# Tuning a minibinder against a Mycolicibacterium glyoxalase superfamily protein

The starting design was an 89-residue minibinder that laid two of its three helices across the strands and loops of its target, a Glyoxalase/Bleomycin resistance/Dioxygenase superfamily protein from Mycolicibacterium.

Target sequence: MTAILNAEDLYHTGVVVADLDAAMARLSAIGGYEWTAPLEFSLPVRIADTDRTVDFRFAYSLQAPHLELVQQIPGTIWTPVPGNAAHHLGYFVDDVAAVSERLAAAGFEREACVVGEGGAAAAFAYHIDAGACASRSWSGHCSATSAPSSSRTDRSS

Starting binder sequence: DLDFDFSKLKSEGSPIPVLLAREALALLKVFPDSEQRIEILKSFLDQFEQLMEFFDGEEAGEDVEAVYDFFLKLYEDEEEEERRERRRR

In silico complex, binder last:
């Protein structure tokens, strides 16, 4: 039985912030972080059972271990976690749709995904452990994404 | 087939050129419209240009250049296809 997500494919920790430009500047000032220029894309996303276009704005740290800062998007799952805690862990996967279905079957509920051909999850999908919310332990989001095939596993944000 | 050959990149660990290239390829697969794909390619080419300056003289800079060249070719192909489709309209 193969793991659904592989620890070796963890490539970023995501944090949702109230103001992307301000967060980038502050982390640069105190931690010496350098960033990609903000990336902006409008993507077709399914949140719960509703499809909508979501305008994303985000940046990755140039230093490893990589941070992804995501501009908050009110009314979606992309909202700040109290205390500026991590919002999600990002993993590369080969097949987002297949991995998303396996995660759901394992009790990690899908909160959002990019809508691909035929309505299947594409590019990335966000999952949360619904059972962990009943415990006192922190429950985080897991992002599973895929990129075109190569000799190594690929992904996207 | 324009799949990128990541085995030719020299950087190890979680290098930014690999991360951004994977992001770009995944996004390109989402959009069937050539104009949207062109906009995505422009955005990532701009990122790679800035990163080539940032990593100038470093191994990661060579990787960014390789990724840039690949995506520039994709962009040129998309632009030529767009021109052909406009002429057919």
């Amino acid at each position: 039985m193969t793991a659904i997500l592989n620890a070796e494919d963890l490539y970023h920790t995501g944090v949702v912030v109230a103001d992307l430009d301000a967060a980038m500047a502050r982390l640069s000032a105190i931690g010496g972080y350098e960033w990609t220029a903000p990336l902006e894309f409008s993507l077709p996303v399914r949140i719960a059972d509703t499809d909508r276009t979501v305008d994303f704005r985000f940046a990755y740290s140039l230093q490893a271990p990589h941070l992804e800062l995501v501009q908050q998007i009110p009314g979606t799952i992309w909202t700040p976690v109290p205390g500026n805690a991590a919002h999600h862990l990002g993993y590369f996967v080969d097949d987002v749709a297949a991995v998303s279905e396996r995660l759901a079957a394992a009790g990690f509920e899908r909160e959002a995904c990019v809508v691909g051909e035929g309505g299947a999850a594409a590019a990335f999908a966000y999952h949360i452990d619904a059972g962990a919310c009943a415990s006192r332990s922190w429950s985080g989001h897991c992002s599973a994404t895929s990129a075109p095939s190569s000799s190594r596993t690929d992904r996207s944000s | 087939d324009l799949d990128f050959d990541f085995s030719k990149l020299k950087s190890e660990g979680s290098p930014i050129p690999v991360l951004l290239a994977r992001e770009a390829l995944a996004l390109l697969k989402v959009f069937p419209d050539s104009e949207q794909r062109i906009e995505i390619l422009k955005s990532f080419l701009d990122q790679f240009e800035q990163l080539m300056e940032f990593f100038d003289g470093e191994e990661a800079g060579e990787d960014v250049e390789a990724v840039y060249d690949f995506f520039l070719k994709l962009y040129e192909d998309e632009e030529e296809e767009e021109r052909r489709e406009r002429r057919r309209r």

All structures and binding effects described here were computed rather than measured, and could be mistaken.

Along the binder's first helix, Ile16 rested on target Leu62 and His66, Leu19 lay against target Tyr11 and Tyr60, and Glu23 hydrogen-bonded to that same Tyr60. Farther on, binder Leu27, Val30 and the loop residue Phe31 covered a nonpolar patch formed by target Phe41, Leu43, Pro44 and Val114.

From the binder's second helix, Ile40, Ser43 and Phe44 gathered around target Phe41. Binder Gln47 hydrogen-bonded to the backbone of target Ala37, and binder Leu51 and Phe54 reached target Leu62.

Each step mutated the best binder so far, called the baseline.

## Step 1: A26F/S43V

With A26F/S43V adopted, the target was predicted to be held far more weakly. In the first helix, binder Ala26 had only grazed target Ala123 and Ser146, whereas phenylalanine pressed against target Val114, Ala122 and Ala123. In the second, binder Ser43 had rested on target Phe41, which valine hardly reached.

The whole binder shifted. Its Leu19 gained target Phe92, but its Leu20, Val30 and Phe31 lost target Thr36, Val114 and Pro44, respectively. The large ring may have wedged the surfaces apart, although neither mutation was tested alone. Both were discarded.

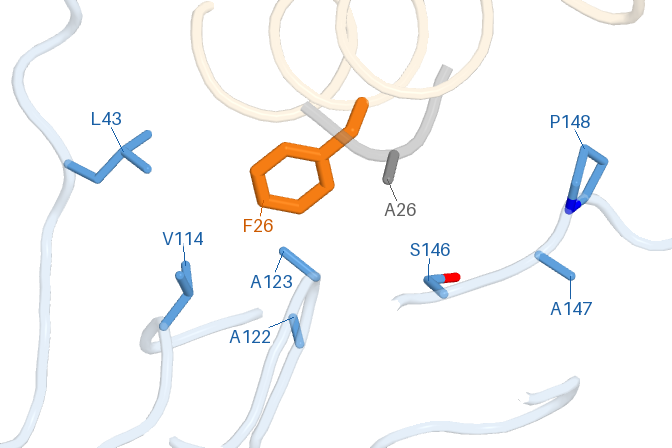
A26F near target Val114, Ala122 and Ala123, with the old side chain in gray, the new one in orange and target residues in blue. Here and below, any dashes link polar atoms that lie close in one sampled model; the text goes by what most predictions agree on, which may be fewer bonds.

## Step 2: E23D

For the E23D variant, the predicted strength of binding shrank. Binder Glu23, midway along the first helix, had hydrogen-bonded to target Tyr60. Aspartate kept that bond and also packed against the tyrosine, while binder Leu19 gained target Phe92 and binder Leu20 gained target Tyr60.

These contacts did not explain the loss. Aspartate carries the same charge on a chain one carbon shorter, so it may have made the bond with less favorable geometry. Glu23 stayed.

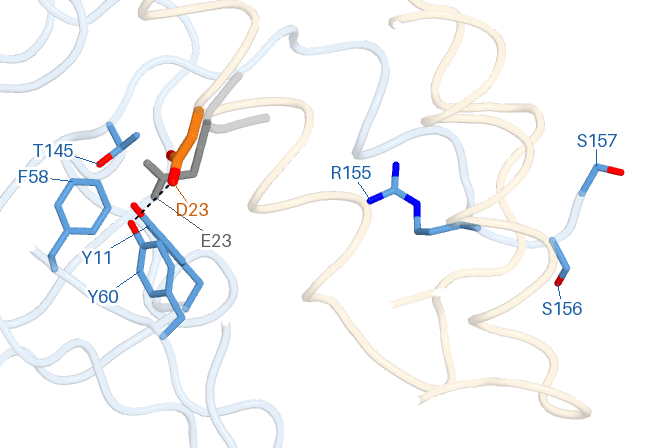
E23D with target Tyr11, Phe58, Tyr60 and Thr145.

## Step 3: F54R

Versus the baseline, the F54R variant was predicted to be the stronger binder. In the second helix, binder Phe54 had lain against target Glu34 and Leu62. Arginine gave up the leucine but stayed against Glu34 and formed a salt bridge with it. Elsewhere, binder Leu19 picked up target His66.

A phenyl ring offers little to a carboxylate, whereas arginine brings an opposite charge on a long, flexible arm. That pairing probably accounted for the gain, and F54R was carried forward.

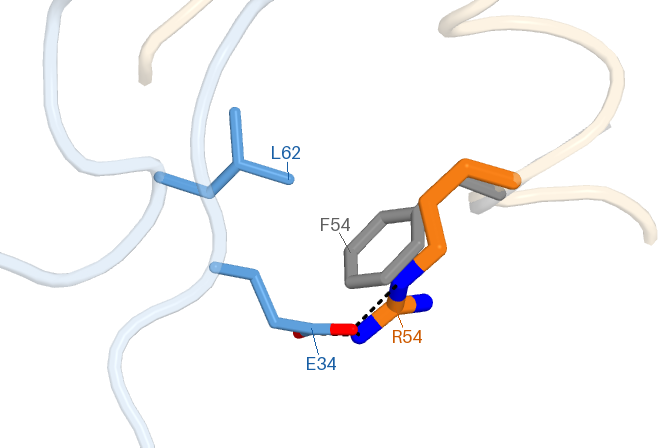
F54R beside target Glu34 and Leu62.

## Step 4: V30E

Were V30E adopted, the binder would be expected to hold the target more weakly. Binder Val30, at the end of the first helix, had sat on target Pro44 and Val114. Glutamate lay against target Ala122 and Ala123 instead, and neighboring binder Phe31 also lost target Pro44.

The likely cost was replacing a compact hydrophobic group with a charge that had no partner on this nonpolar patch. The baseline kept Val30.

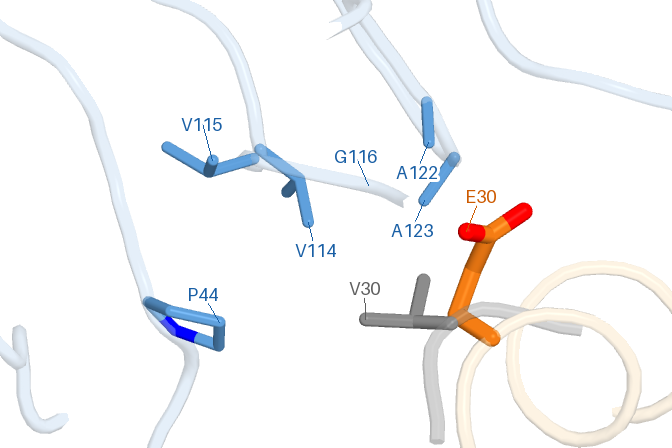
V30E among target Pro44, Val114, Ala122 and Ala123.

## Step 5: I16W/L19H

For the I16W/L19H variant, computed binding strength fell. Both positions lay in the first helix. Binder Ile16 had contacted target Thr36, Leu62 and His66, and tryptophan let go of Thr36. Binder Leu19 had contacted target Tyr11, Tyr60 and His66, and histidine exchanged Tyr60 for target Phe92.

Tryptophan may have been too bulky for its site, or histidine too polar to replace leucine among the aromatic rings. Their effects could not be separated, and neither was kept.

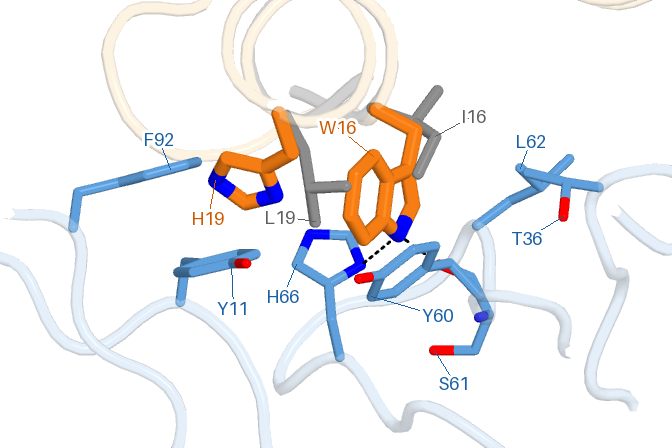
I16W/L19H with target Tyr11, Thr36, Tyr60, Leu62, His66 and Phe92.

## Step 6: D3Q

Compared with the baseline, D3Q was modelled as a roughly equal binder. Binder Asp3, in the loop before the first helix, had no lasting contact with the target, and neither did glutamine. Removing a negative charge that had no target partner apparently mattered little, and the baseline stood.

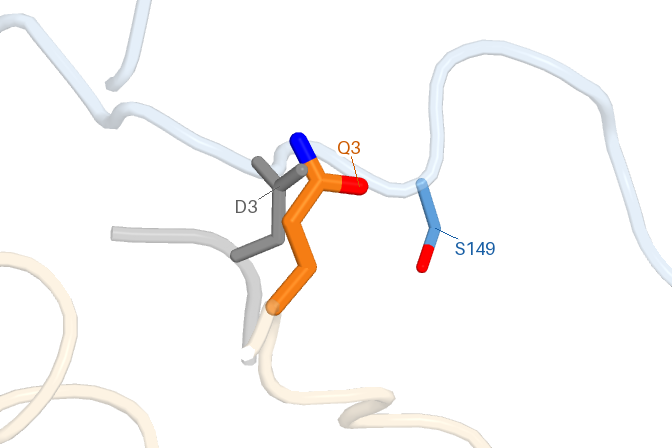
D3Q near target Ser149.

## Step 7: F6V

With F6V in place, the target was predicted to be held about as tightly. Neither phenylalanine nor valine at this position in the binder's opening loop engaged the target steadily. A large aromatic residue can look important in a sequence, but this ring seemed to contribute little to the interface. The mutation was not retained.

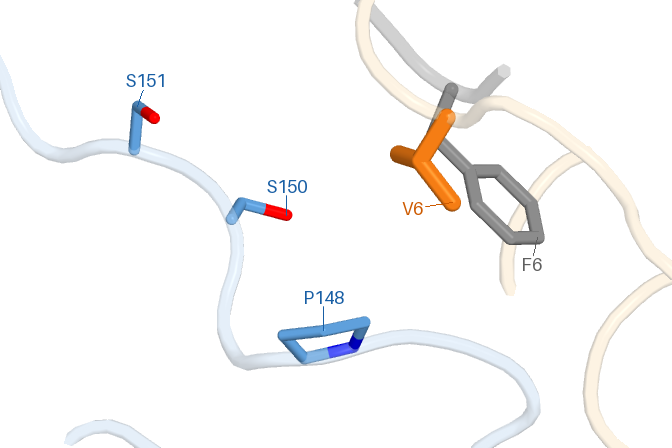
F6V near target Pro148, Ser150 and Ser151.

## Step 8: D3T/F4G

For the D3T/F4G variant, predicted binding persisted at about the same strength. Binder Asp3 and Phe4 had both lacked a steady target partner. Threonine just brushed target Pro148, and glycine found no lasting contact. Even removing a whole side chain made little difference, suggesting again that this loop did not anchor the binder. Neither mutation was kept.

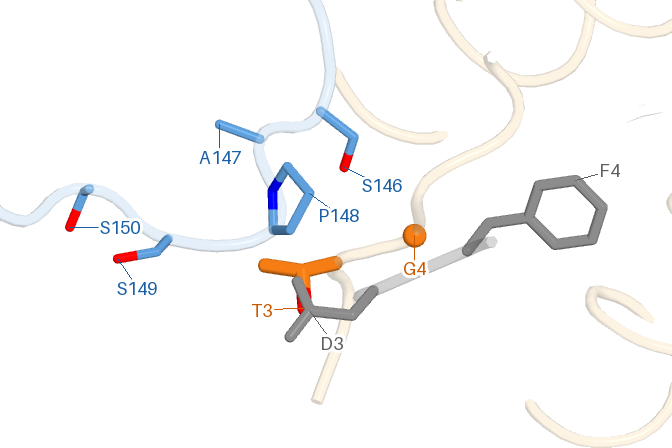
D3T/F4G beside the target stretch from Ser146 to Ser150.

## Step 9: P17T/P32S

Against the baseline, P17T/P32S was computed to be the stronger binder. Position 17, in the binder's first helix, made no stable target contact as proline or threonine. Binder Pro32, in the loop after that helix, had made none either, but serine hydrogen-bonded to target Glu117. Binder Ala26 also settled against target Ala144.

A serine hydroxyl can donate a hydrogen bond to a carboxylate, which proline cannot do, making this a plausible source of the gain. Replacing either proline might also have relaxed the backbone, so the credit belonged to the pair. Both joined F54R in the baseline.

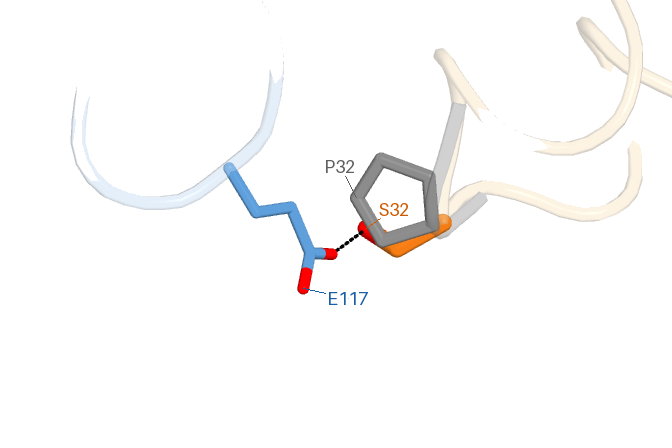
P32S beside target Glu117.

## Step 10: L19I/S43K

Adopting L19I/S43K was expected to leave the grip on the target about the same. At binder position 19, isoleucine preserved leucine's contacts with target Tyr11, Tyr60 and His66 and added Phe92. At binder position 43, lysine stayed on target Phe41, as serine had, and hydrogen-bonded to the backbone of target Glu40. Binder Ile16 traded target His66 for Tyr60.

The added contacts brought no clear predicted benefit, and the pair was set aside.

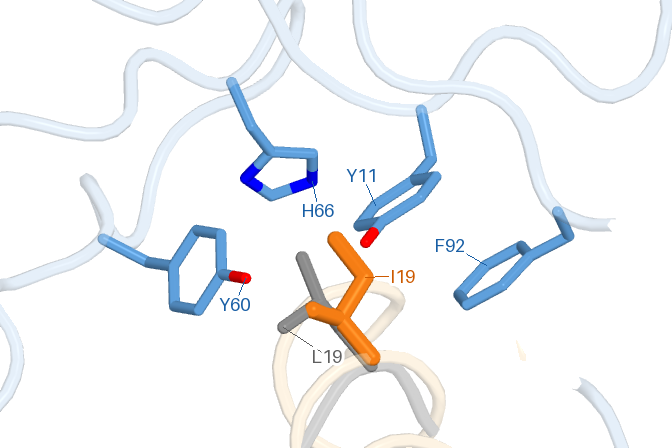
L19I among target Tyr11, Tyr60, His66 and Phe92.

## Step 11: F4Y/P15G

For the F4Y/P15G variant, modelled affinity held roughly steady. Tyrosine skimmed target Ser146 and Pro148, where binder Phe4 had made no firm contact. Binder Pro15, at the start of the first helix, had rested on target Ala64 and His66, while glycine kept only a faint touch on His66. The proline's packing appeared dispensable in this pairing, but the baseline was unchanged.

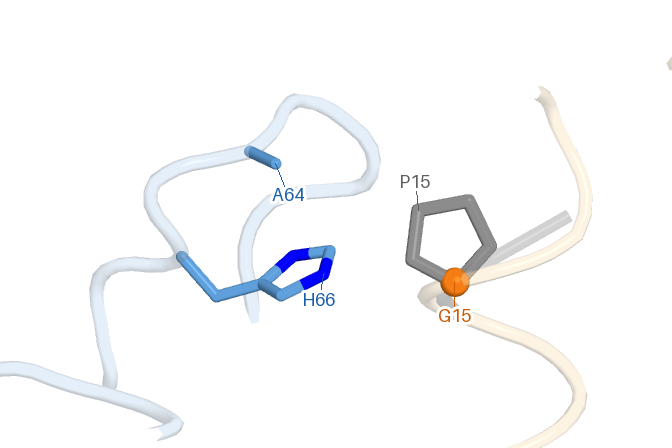
P15G next to target Ala64 and His66.

## Step 12: S43K

Versus the baseline, S43K alone was predicted to bind about equally well. Lysine again preserved serine's packing against target Phe41 and added a hydrogen bond to the backbone of target Glu40, while binder Pro15 lost target His66. The new bond may only have repaid the cost of ordering a flexible side chain and displacing water. The binder kept Ser43.

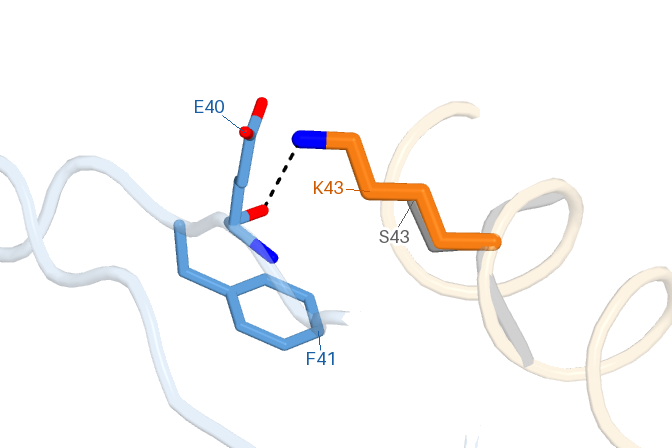
S43K with target Glu40 and Phe41.

## Step 13: K29R

Were K29R adopted, the predicted hold on the target would scarcely change. In the baseline, binder Lys29, late in the first helix, only grazed target Ser146. Arginine lightly touched target Thr145 and Ser146. The mutation preserved the positive charge and found no acidic partner, which may explain its small effect. It was not carried forward.

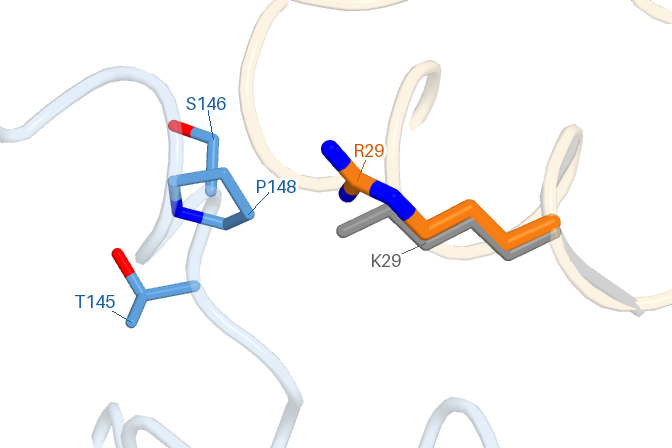
K29R near target Thr145, Ser146 and Pro148.

## Step 14: F4Y

For F4Y alone, computed binding strength stayed about level. Neither ring made a persistent target contact from the binder's opening loop, so the added hydroxyl apparently had nothing to engage. Binder Pro15 lost its contact with target His66 without evident cost. Phe4 remained in the baseline.

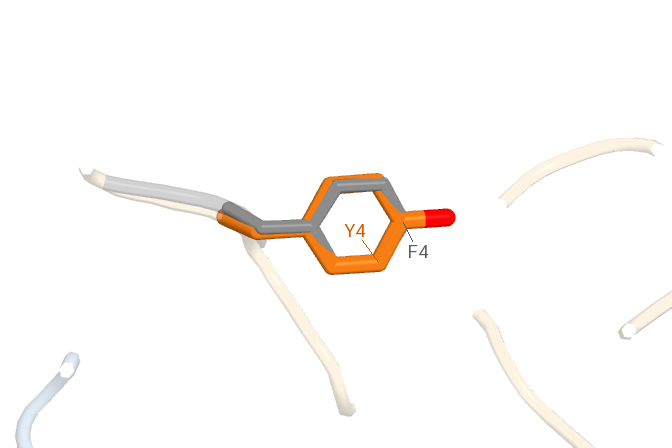
F4Y, with no target residue close enough to be drawn.

## Step 15: F4Y/L19I

Relative to the baseline, F4Y/L19I was modelled as a comparable binder. Binder position 4 went from no steady contact to brushing target Ala144, and Ile19 met the same target Tyr11, Tyr60 and His66 as leucine had. Binder Ile16 again swapped target His66 for Tyr60, and binder Ala26 lost target Ala144.

Together with step 10, this suggested that the target's aromatic cluster accepted either of these equally sized aliphatic side chains. Neither mutation was retained.

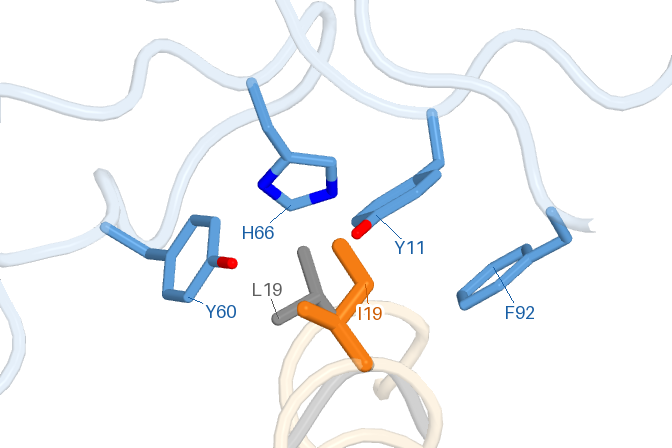
L19I with target Tyr11, Tyr60, His66 and Phe92.

## Step 16: F4Y/R83E

With F4Y/R83E, the target was expected to be held about as firmly as before. Tyrosine made glancing contact with target Ser146, where binder Phe4 had no steady partner, and binder Pro15 lost target His66. Position 83, in the binder's third helix, had no stable target contact as arginine or glutamate, which probably explained why even a charge reversal was tolerated. The baseline stood.

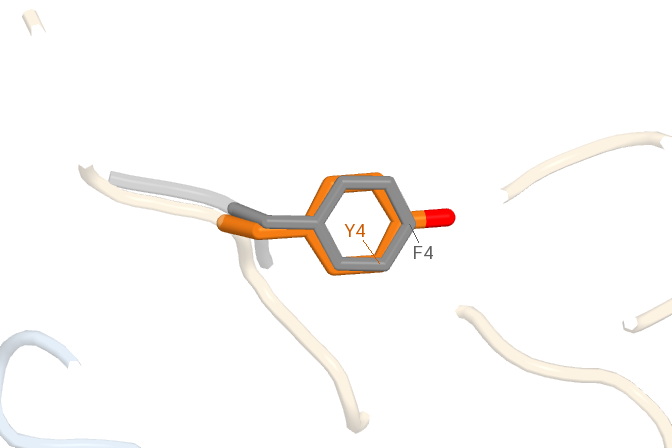
F4Y, with no target residue within drawing distance.

## Step 17: P15G

For P15G alone, predicted binding strength was largely preserved. Removing the ring of binder Pro15 again reduced packing against target Ala64 and His66 to a light touch on His66. With no second mutation to compensate, the result suggested that this packing contributed little. The mutation was not adopted.

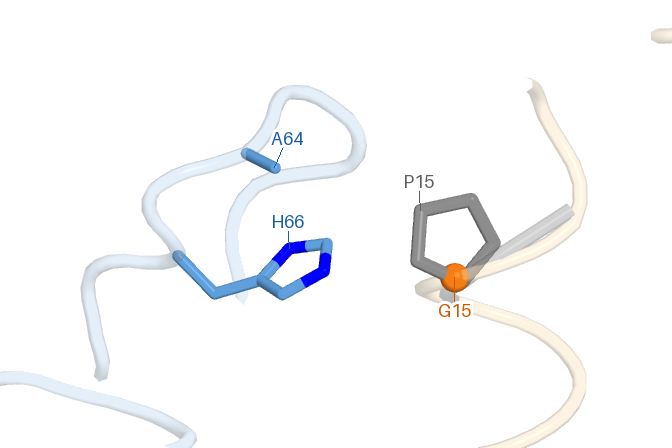
P15G beside target Ala64 and His66.

## Step 18: R37Q

Versus the baseline, R37Q was predicted to be about as good a binder. Binder Arg37 lay in the second helix but made no sustained target contact, and neither did glutamine. Its positive charge seemed unimportant to the interface, and the baseline was left as it was.

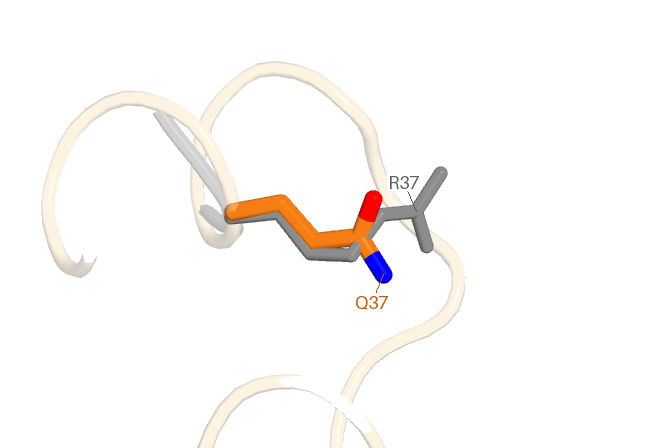
R37Q, with no target residue near enough to show.

## The final design: P17T/P32S/F54R

The best design carried F54R from step 3 and P17T/P32S from step 9. It was predicted to bind far better than the starting design, and its interface was modelled with confidence.

Final binder sequence: DLDFDFSKLKSEGSPITVLLAREALALLKVFSDSEQRIEILKSFLDQFEQLMERFDGEEAGEDVEAVYDFFLKLYEDEEEEERRERRRR

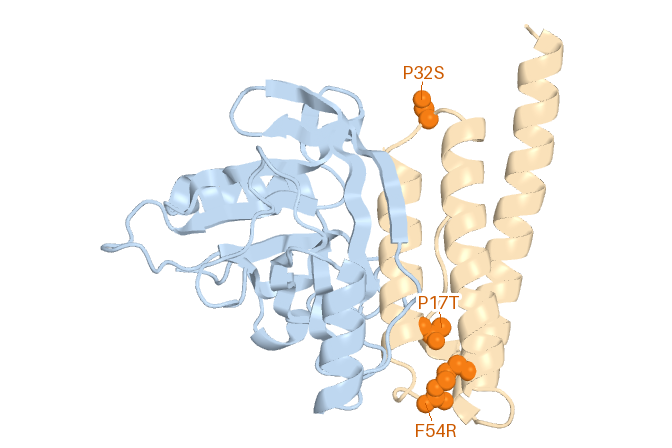
The whole final complex, with the target in pale blue, the binder in pale orange and the side chains of P17T/P32S/F54R as orange spheres.

## What this target wants from a binder

The predictions favored a largely hydrophobic face spread over two helices. On the binder's first helix, that meant isoleucine at 16 against target Leu62, leucine or isoleucine at 19 against target Tyr11 and Tyr60, and a compact nonpolar residue at 30 against target Pro44 and Val114. Binder Leu27, Phe31, Ile40 and Phe44 covered the area around target Phe41 and Leu43, and binder Gln47 bonded to the target backbone, though none of these was tested by mutation.

Around that face, the predictions favored well-matched polar groups: glutamate over aspartate at binder position 23 for target Tyr60, arginine at 54 for target Glu34, and serine at 32 for target Glu117, the last tested only alongside P17T.

They disfavored an acidic residue at binder position 30, a shortened one at 23, and the pairs A26F/S43V and I16W/L19H, each of which put a large ring into the interface. The mutations tried in the binder's opening loop and at positions 15, 29, 37 and 83, like lysine at 43, left predicted binding about where it was.